The target is a cyclin N-terminal domain-containing protein from Mucorineae.

Target sequence: MSSTINTTQIVSHNPEAMLAFTTLTATNLLSCTNNINCKSLPPLNDFIQNLYHKKKRLSCAVKVFTLIYLLRLKSKLPDNARGGPDTPYRLFLAALLTSSKYLSESGTGLTSTQLSSLVHHAYTPKEINRMERSFLGLLRYDLWVSSKDIQSFIEHYGSFIQTDIHHVYLPLHGVSLLK

Starting nanobody, numbered sequentially along the chain: QVQLVESGGGLVQAGGSLRLSCAASGRTSSLFFMGWFRQAQGKEREFVATIALAVGIPYYTNSVKGRFTISRDDATNTVYLQMNSLKPEDTAIYYCAADVNPLGIGIYNPSFYDYWGQGTQVTVSS

In silico complex, binder last:
Amino acid sequence: MSSTINTTQIVSHNPEAMLAFTTLTATNLLSCTNNINCKSLPPLNDFIQNLYHKKKRLSCAVKVFTLIYLLRLKSKLPDNARGGPDTPYRLFLAALLTSSKYLSESGTGLTSTQLSSLVHHAYTPKEINRMERSFLGLLRYDLWVSSKDIQSFIEHYGSFIQTDIHHVYLPLHGVSLLK
Amino acid sequence: QVQLVESGGGLVQAGGSLRLSCAASGRTSSLFFMGWFRQAQGKEREFVATIALAVGIPYYTNSVKGRFTISRDDATNTVYLQMNSLKPEDTAIYYCAADVNPLGIGIYNPSFYDYWGQGTQVTVSS
Repeated sequence: MSSTINTTQIVSHNPEAMLAFTTLTATNLLSCTNNINCKSLPPLNDFIQNLYHKKKRLSCAVKVFTLIYLLRLKSKLPDNARGGPDTPYRLFLAALLTSSKYLSESGTGLTSTQLSSLVHHAYTPKEINRMERSFLGLLRYDLWVSSKDIQSFIEHYGSFIQTDIHHVYLPLHGVSLLK
Repeated sequence: QVQLVESGGGLVQAGGSLRLSCAASGRTSSLFFMGWFRQAQGKEREFVATIALAVGIPYYTNSVKGRFTISRDDATNTVYLQMNSLKPEDTAIYYCAADVNPLGIGIYNPSFYDYWGQGTQVTVSS
């Protein structure tokens, strides 16, 4: 124990609860409008589910960071902000891409080209890159997530989404918090 | 850095059709959205339609859905609003607007659009 460090592993016991909460979070991040429909996209829950099914290597940490960044954005938006009918899809993709890149060390994270393909080219890679840049700007690049931030998220939402924290003892090397 | 010029307004009988055009000039390659708002006398400017320029996804307010069609011509940097089955309540000054953020935040709110045209009058007689 004295020669190891305690690292946090995020474990989801119910992927459907995680999916439902992610859908709810993205949908309710901005005031919803009933003025417009976008018939080219499946329902948001199905959109996220299909993407998560096709990209099975996405860790629970990436999915949780996606939620953390969406919730952070909510607190940074202007009071008069309103989204369009596909804004929840755009927010989800931007948050997911941001999370995957920041949790990847060797460039093995998702790319905008991969995301475009996974969503059947509903958005081009160029458009996804622009969404990501806008998302980062709105967050004011507030991307650092501490162990305390993760614990606070799990304490507040963990029982609802059936996700918890497991502490794993690892040797004192090879762990980077710079993402 | 972007200028928008509307055309195609006029007087038309109820049930008739008009086609509005909005030509963009300047630094148009960076635009994400182009569309229309309208302002009836004594009312606030309201959202009508916009189009996501990269993929051609259109957005409409409910009152024009099925009657109006927004489209684009990338070769001429021009966006069109085909207005069919016009009603007297469609009478307004129609403004071309461009660029709300790539996430679509503020897409219905005129204060979030960066560029505006001068407007073109549409009058629908009963």

All structures and binding outcomes here are computed predictions, and none comes from an experiment.

The first step makes L31F+F33L+Y59F+P102E in the nanobody. L31 and F33 only graze target R130 and R90, respectively. Y59, in CDR2, lies against target I36, P85 and D86 and hydrogen-bonds to D86. P102, in CDR3, rests on target R130 and S134, with its backbone bonded to R90. Predicted affinity decreases sharply, and the start remains the parent sequence. The variant has no reliable binding position, so the damage cannot be traced to one substitution.

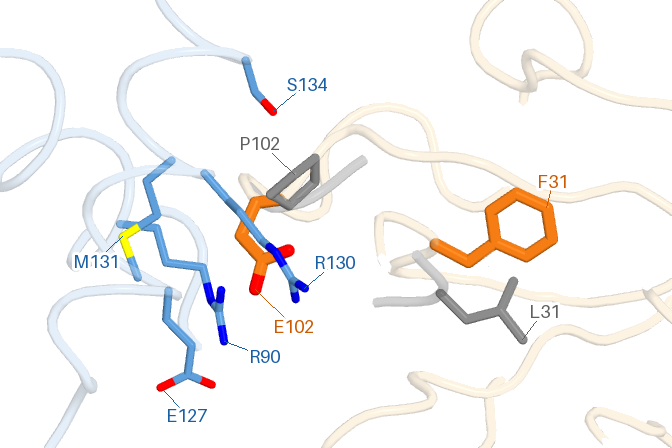
P102E and L31F near target R90, E127, R130, M131 and S134, with old side chains gray, new ones orange and target residues blue. Each close-up shows one of several predicted models, with close polar atoms joined by dashes; only those that persist from model to model count as bonds in the text.

The next step is F32L+Y59F. F32, in CDR1, leans on target R130, and Y59 has its hydrogen bond to target D86. The variant scores far below the parent sequence and is dropped. Its placement is again uncertain. Phenylalanine keeps tyrosine's ring but lacks the hydroxyl that can bond to a carboxylate, a plausible cost, although F32L may contribute.

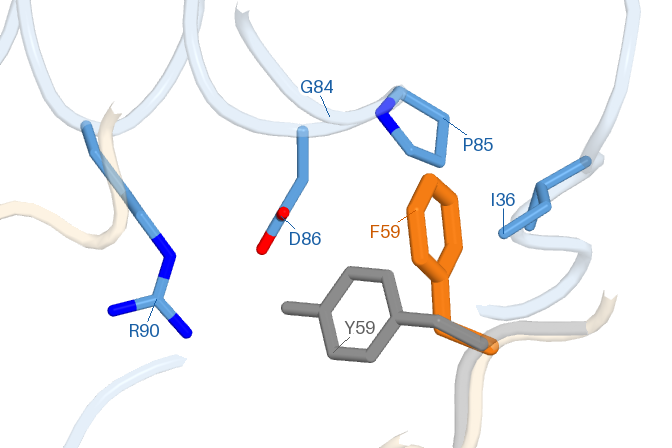
Y59F laid onto the earlier pose, beside target I36, P85, D86 and R90.

Y59D+P102Q replaces the tyrosine over target I36, P85 and D86 and the proline against target R130 and S134. Predicted affinity decreases, and neither substitution is kept. No dependable complex emerges. Aspartate would remove the ring and bring a negative charge near target D86, while glutamine may be too long for the proline's space.

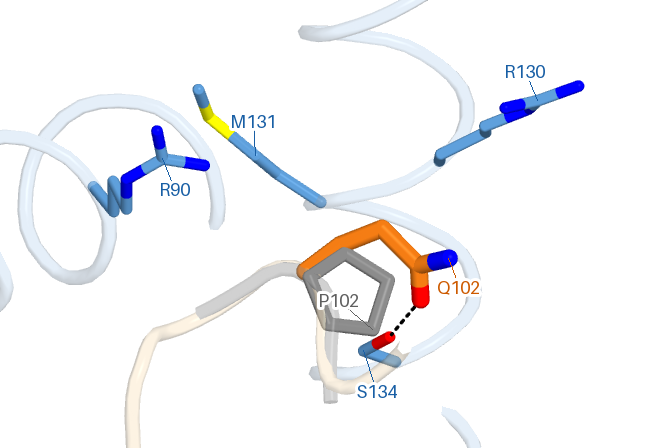
P102Q with target R90, R130, M131 and S134.

In I57T+N109Q, the CDR2 isoleucine touches target C38, while the CDR3 asparagine has no consistent partner. Predicted affinity increases greatly, and this variant becomes the parent sequence. Q109 hydrogen-bonds to the backbone of target N80 and R82 and lies along A81 and R82. Nanobody F112 gains contact with target P78, whereas T57 only brushes C38. Glutamine's extra methylene probably lets the amide reach the target loop, though the two substitutions are not tested separately.

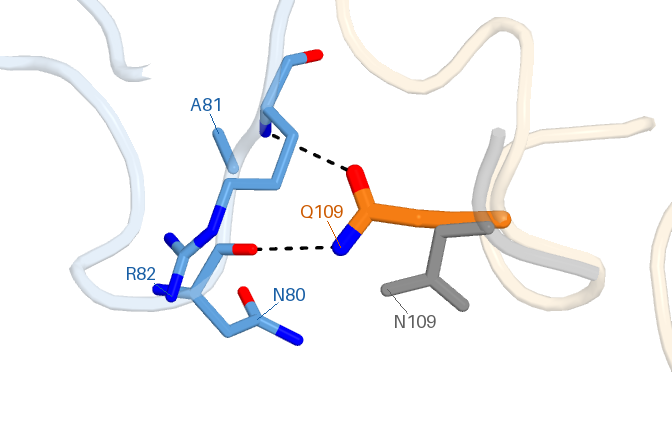
N109Q with target N80, A81 and R82.

The following step combines L31R+F33W+I105R+F112Y. L31 and F33 lie at the fringe of target R130 and R90. In CDR3, I105 sits against target L30 and L77, and F112 against P78 and A81. The result scores far below the parent sequence, which stays. The complex is too uncertain to read, but arginine would put a charge against two leucines, and L31R would add another near target R130.

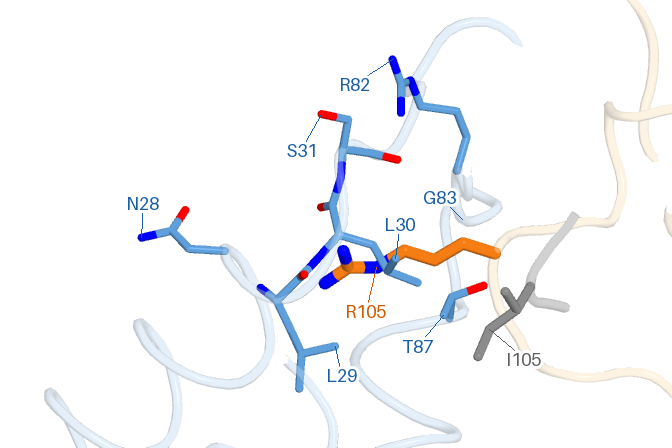
I105R laid onto the earlier pose, near target L29, L30, R82 and T87.

V55N+G104N changes a CDR2 valine resting on target E127 and a CDR3 glycine lightly touching target R82, G83, G84, T87 and R90. Predicted affinity falls steeply, so the pair is discarded. The variant finds no convincing position. A glycine with such close surroundings may have no room for a side chain, although V55N could also be responsible.

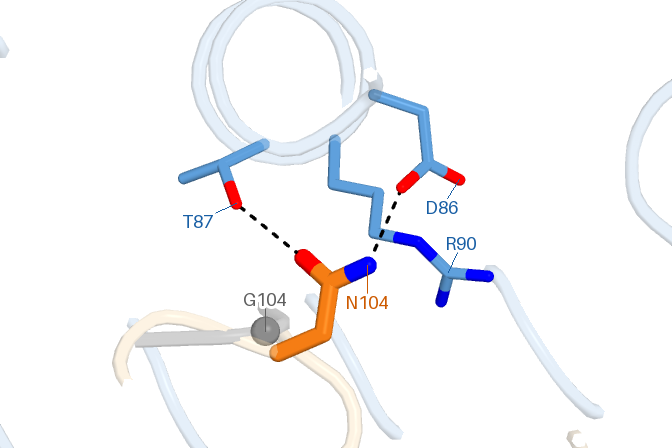
G104N with target D86, T87 and R90.

Next comes F32Y+L103V+G104K+F112Y. F32 contacts target E127 and R130, G104 lies by the target's R82–G84 loop, and F112 covers target P78 and A81. L103 sits among target R90, L91, M131, S134 and F135, with a backbone hydrogen bond to T87. This variant scores well below the parent sequence and is set aside. With no trustworthy structure, the likely costs are a valine too short for the pocket and a lysine crowding the glycine's place.

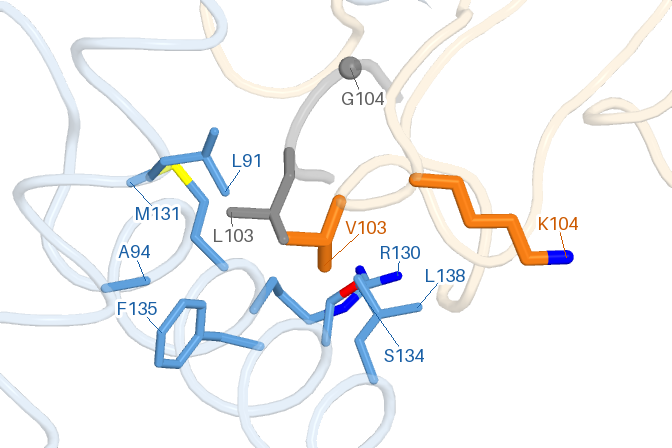
L103V and G104K laid onto the earlier pose, near target L91, M131, S134, F135 and L138.

L31H+L103T pairs the leucine that skims target R130 with the one in the pocket around target L91, M131 and F135. Predicted affinity decreases greatly, and the parent sequence is unchanged. H31 still just skims R130. T103 keeps the backbone bond to target T87 and touches L91 and M131, but no longer packs against R90, S134 or F135. Nanobody G104 gains a backbone bond to target T87, and I105 meets target L91. These gains apparently cannot offset an underfilled pocket, though H31's share is unknown.

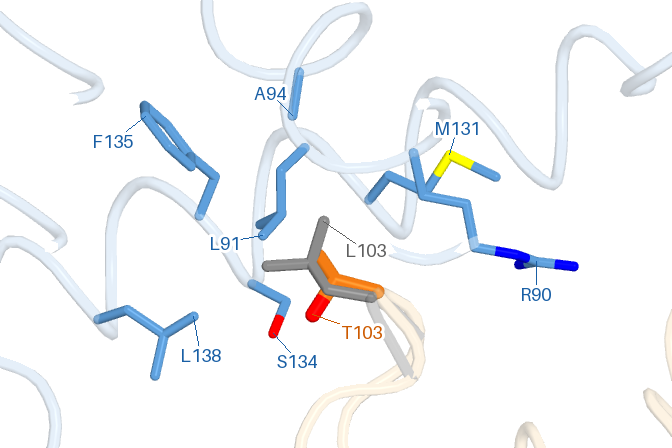
L103T with target R90, L91, M131, S134 and F135.

The step F32M+N101R+L103Y+I105N alters the ring on target E127 and R130, an asparagine just reaching target S134, the pocket leucine, and the isoleucine on target L30 and L77. It scores far below the parent sequence and goes no further. The binding position is unresolved. Tyrosine may be too bulky for the pocket, and asparagine would give up nonpolar contact with the target's leucines.

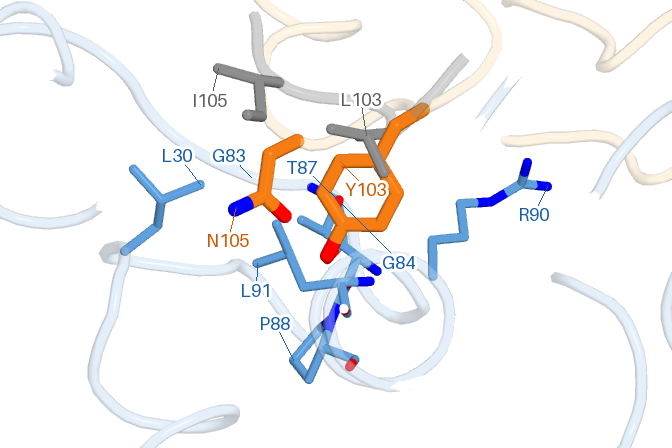
L103Y and I105N laid onto the earlier pose, near target L30, T87, R90 and L91.

With L31P+P102V, one proline enters CDR1 at the edge of target R130, and another leaves CDR3, where it touches target R130, M131 and S134. A large decrease in predicted affinity follows, and both are rejected. V102 keeps the backbone bond to target R90 and the contacts with R130 and M131, but loses S134. P31 has no stable partner. Nanobody S30 loses its backbone bond to target R130, and F32 and V55 come away from target E127. Proline may distort CDR1, and branched valine may fit poorly against the target helix.

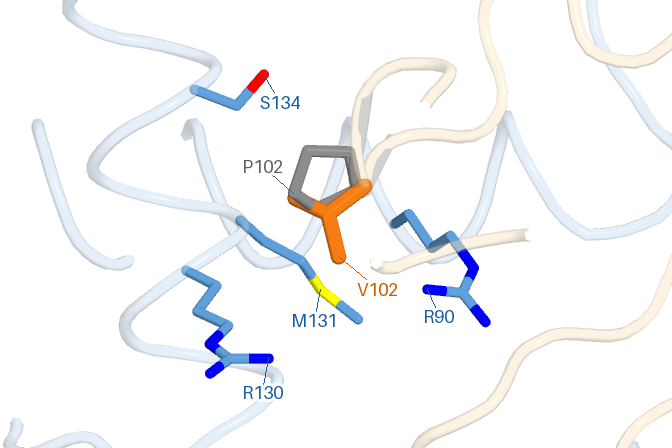
P102V with target R90, R130, M131 and S134.

A54N+Y59F acts on CDR2. A54 hardly meets target E127, while Y59 in this parent sequence lies on target C38, P85 and D86 and hydrogen-bonds to D86 and R90. The variant scores far below the parent sequence and is not retained. Like the earlier Y59F variants, it cannot be placed with confidence. The recurring pattern points to the missing hydroxyl, though Y59F never appears alone.

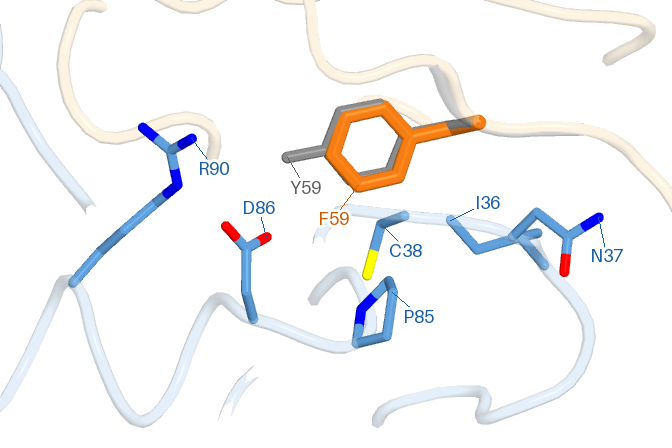
Y59F laid onto the earlier pose, near target C38, P85, D86 and R90.

G104F+G106A adds side chains to two CDR3 glycines. G104 lies close to target R82–G84, T87 and R90, and G106 makes a backbone-to-backbone hydrogen bond with target R82. Predicted affinity drops heavily, leaving the parent sequence in place. No credible complex results. The loop probably needs glycine's small size or backbone freedom at one or both positions.

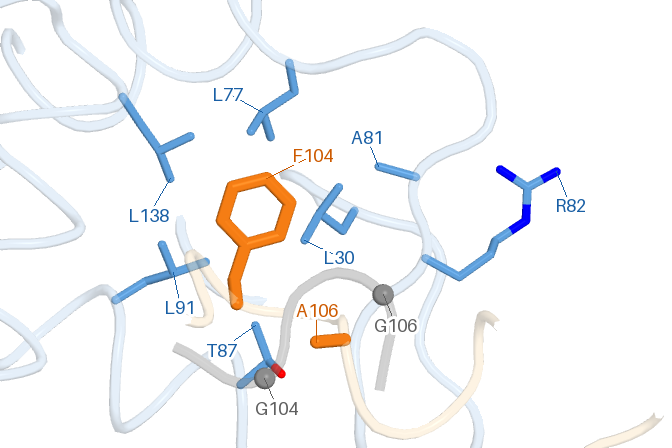
G104F and G106A laid onto the earlier pose, near target L30, L77, R82, T87 and L91.

T57I+Y108L restores the original isoleucine where threonine brushes target C38, and replaces a CDR3 tyrosine spread over target T33, I36, G84 and P85. The pair scores far below the parent sequence and is dropped. L108 holds only T33, and I57 makes glancing contact with target N37, K39 and D86. The lost packing could explain the result, but so could undoing T57.

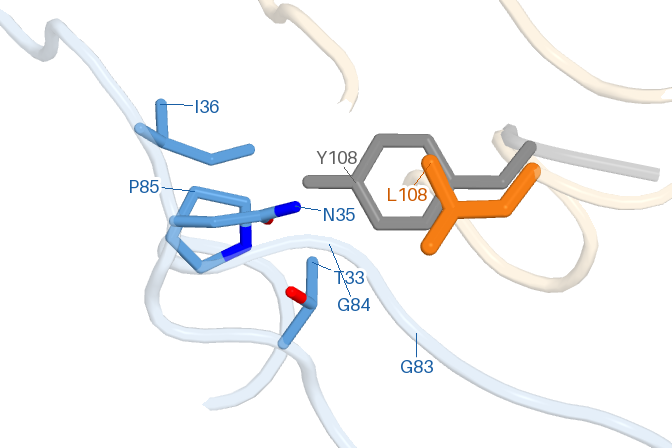
Y108L with target T33, I36, G84 and P85.

L31F+Y108K changes the leucine at the margin of target R130 and the same tyrosine over target T33, I36, G84 and P85. Predicted affinity decreases substantially, and neither is carried forward. The placement is unreliable. A long, charged lysine may suit this uncharged patch poorly, but every variant changing L31 has also fared badly, which its faint contact does not explain.

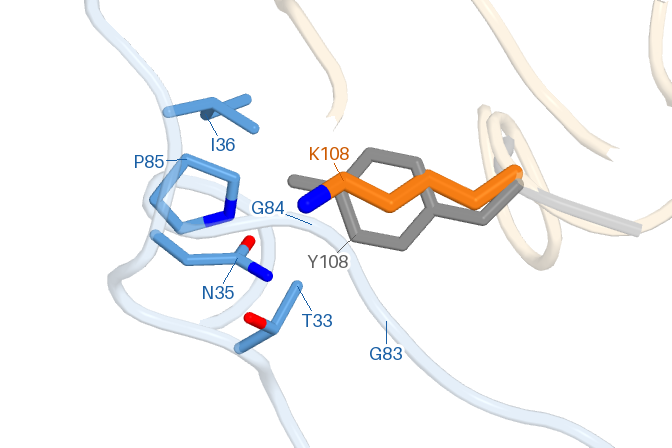
Y108K laid onto the earlier pose, near target T33, I36, G84 and P85.

T57A+P58H replaces neighboring CDR2 residues that lightly touch target C38 and, for P58, N37. The variant scores far below the parent sequence, which is kept. The nanobody now docks differently: H58 lies on target R82 and G83 with a backbone-to-backbone bond to R82, and A57 grazes target L30, R82 and T87. The original residues may help shape CDR2 more than their slight contacts suggest.

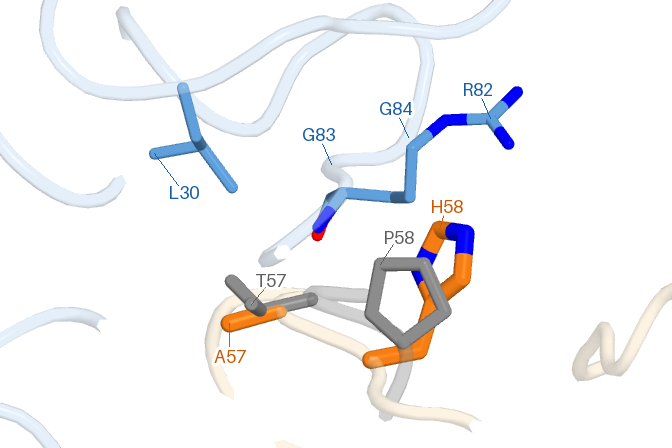
P58H and T57A, with the old binder laid onto the new pose, near target L30, R82, G83 and G84.

The next step makes F32A+A52N+A54L+V55G. F32 rests on target E127 and R130, A52 has no regular contact, A54 grazes target E127, and V55 lies against it. Predicted affinity increases, giving a new parent sequence. L54 now packs against E127 and R130, while A32, N52 and G55 touch the target only lightly. Nanobody S29 and G104 gain backbone bonds to target R130 and T87, respectively, and N101 bonds to target S134. Position 54 seems to take over the helix contact from 32 and 55, so the substitutions may work as a set.

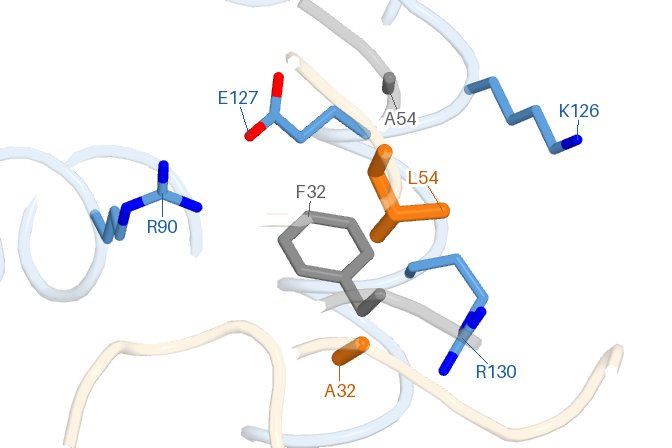
F32A and A54L with target R90, K126, E127 and R130.

P102A+Y108S shrinks the proline on target R130, M131 and S134 and the tyrosine, which by now packs only against target G84. The variant scores above the parent sequence and replaces it. A102 keeps its backbone bond to target R90 and adds one to S134, plausibly because alanine has the backbone NH that proline lacks. S108 touches target I36, and L54 extends to target K126. Framework Y60 and N62 gain backbone-to-backbone bonds with target N37 and N35, respectively, while N101 loses its bond to S134 and I107 leaves G84. Larger replacements at 102 and 108 fared poorly, so small size may let the nanobody settle closer, though neither substitution is isolated.

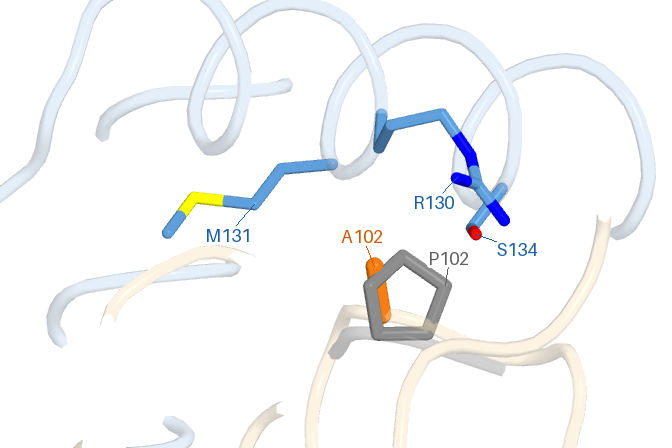
P102A with target R130, M131 and S134.

L54N+L103E makes two leucines polar: the one along target K126, E127 and R130, and the one in the pocket around target L91, M131 and F135. Predicted affinity is about unchanged, and the parent sequence stays. N54 keeps the same neighbors. E103 keeps the leucine's contacts and adds hydrogen bonds to target S134 and the backbone of F135, while A102 loses contact with target M131. Glutamate reaches farther than valine or threonine, and its new bonds may offset the cost of burying a charge.

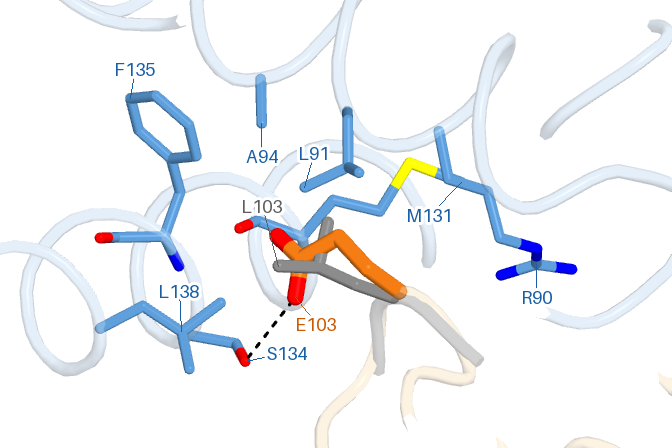
L103E with target R90, L91, M131, S134 and F135.

The best design carries F32A+A52N+A54L+V55G+I57T+P102A+Y108S+N109Q. It scores far above the start, and its interface is predicted with confidence.

Final sequence: QVQLVESGGGLVQAGGSLRLSCAASGRTSSLAFMGWFRQAQGKEREFVATINLLGGTPYYTNSVKGRFTISRDDATNTVYLQMNSLKPEDTAIYYCAADVNALGIGISQPSFYDYWGQGTQVTVSS

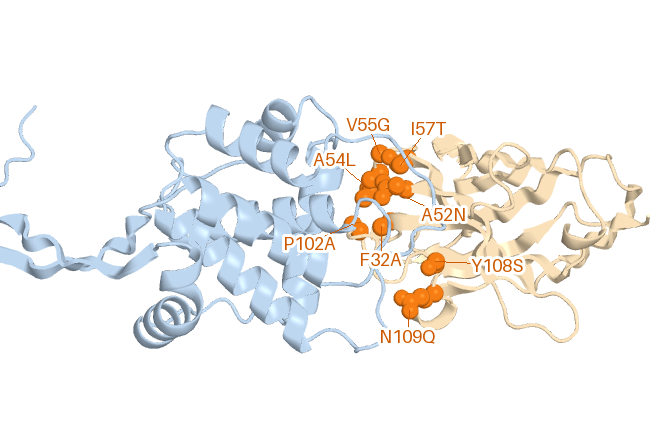
The final complex, with the target pale blue, the nanobody pale orange and side chains that differ from the start as orange spheres.

The predictions favor an interface centered on CDR3. Position 103 calls for a side chain long enough to fill the pocket at target L91, M131 and F135: leucine serves, and glutamate appears tolerated. Around it, the favored residues are a small alanine at 102, glycines at 104 and 106 for close backbone bonding, a nonpolar isoleucine at 105 against target L30 and L77, and a small serine at 108. Glutamine at 109 reaches the backbone of target N80 and R82, with F112 on P78 and A81. In CDR2, the predictions favor tyrosine at 59 for its bonds to target D86 and R90, along with T57 and P58. Leucine or asparagine at 54 covers the target's K126–R130 helix when 32 and 55 are small.

Predicted binding is poorer in variants that lose the Y59 hydroxyl, put a short or aromatic residue at 103, add side chains at 104 or 106, make 105 polar, or replace L31. Every step changes several residues together, so these preferences for individual positions remain inferences.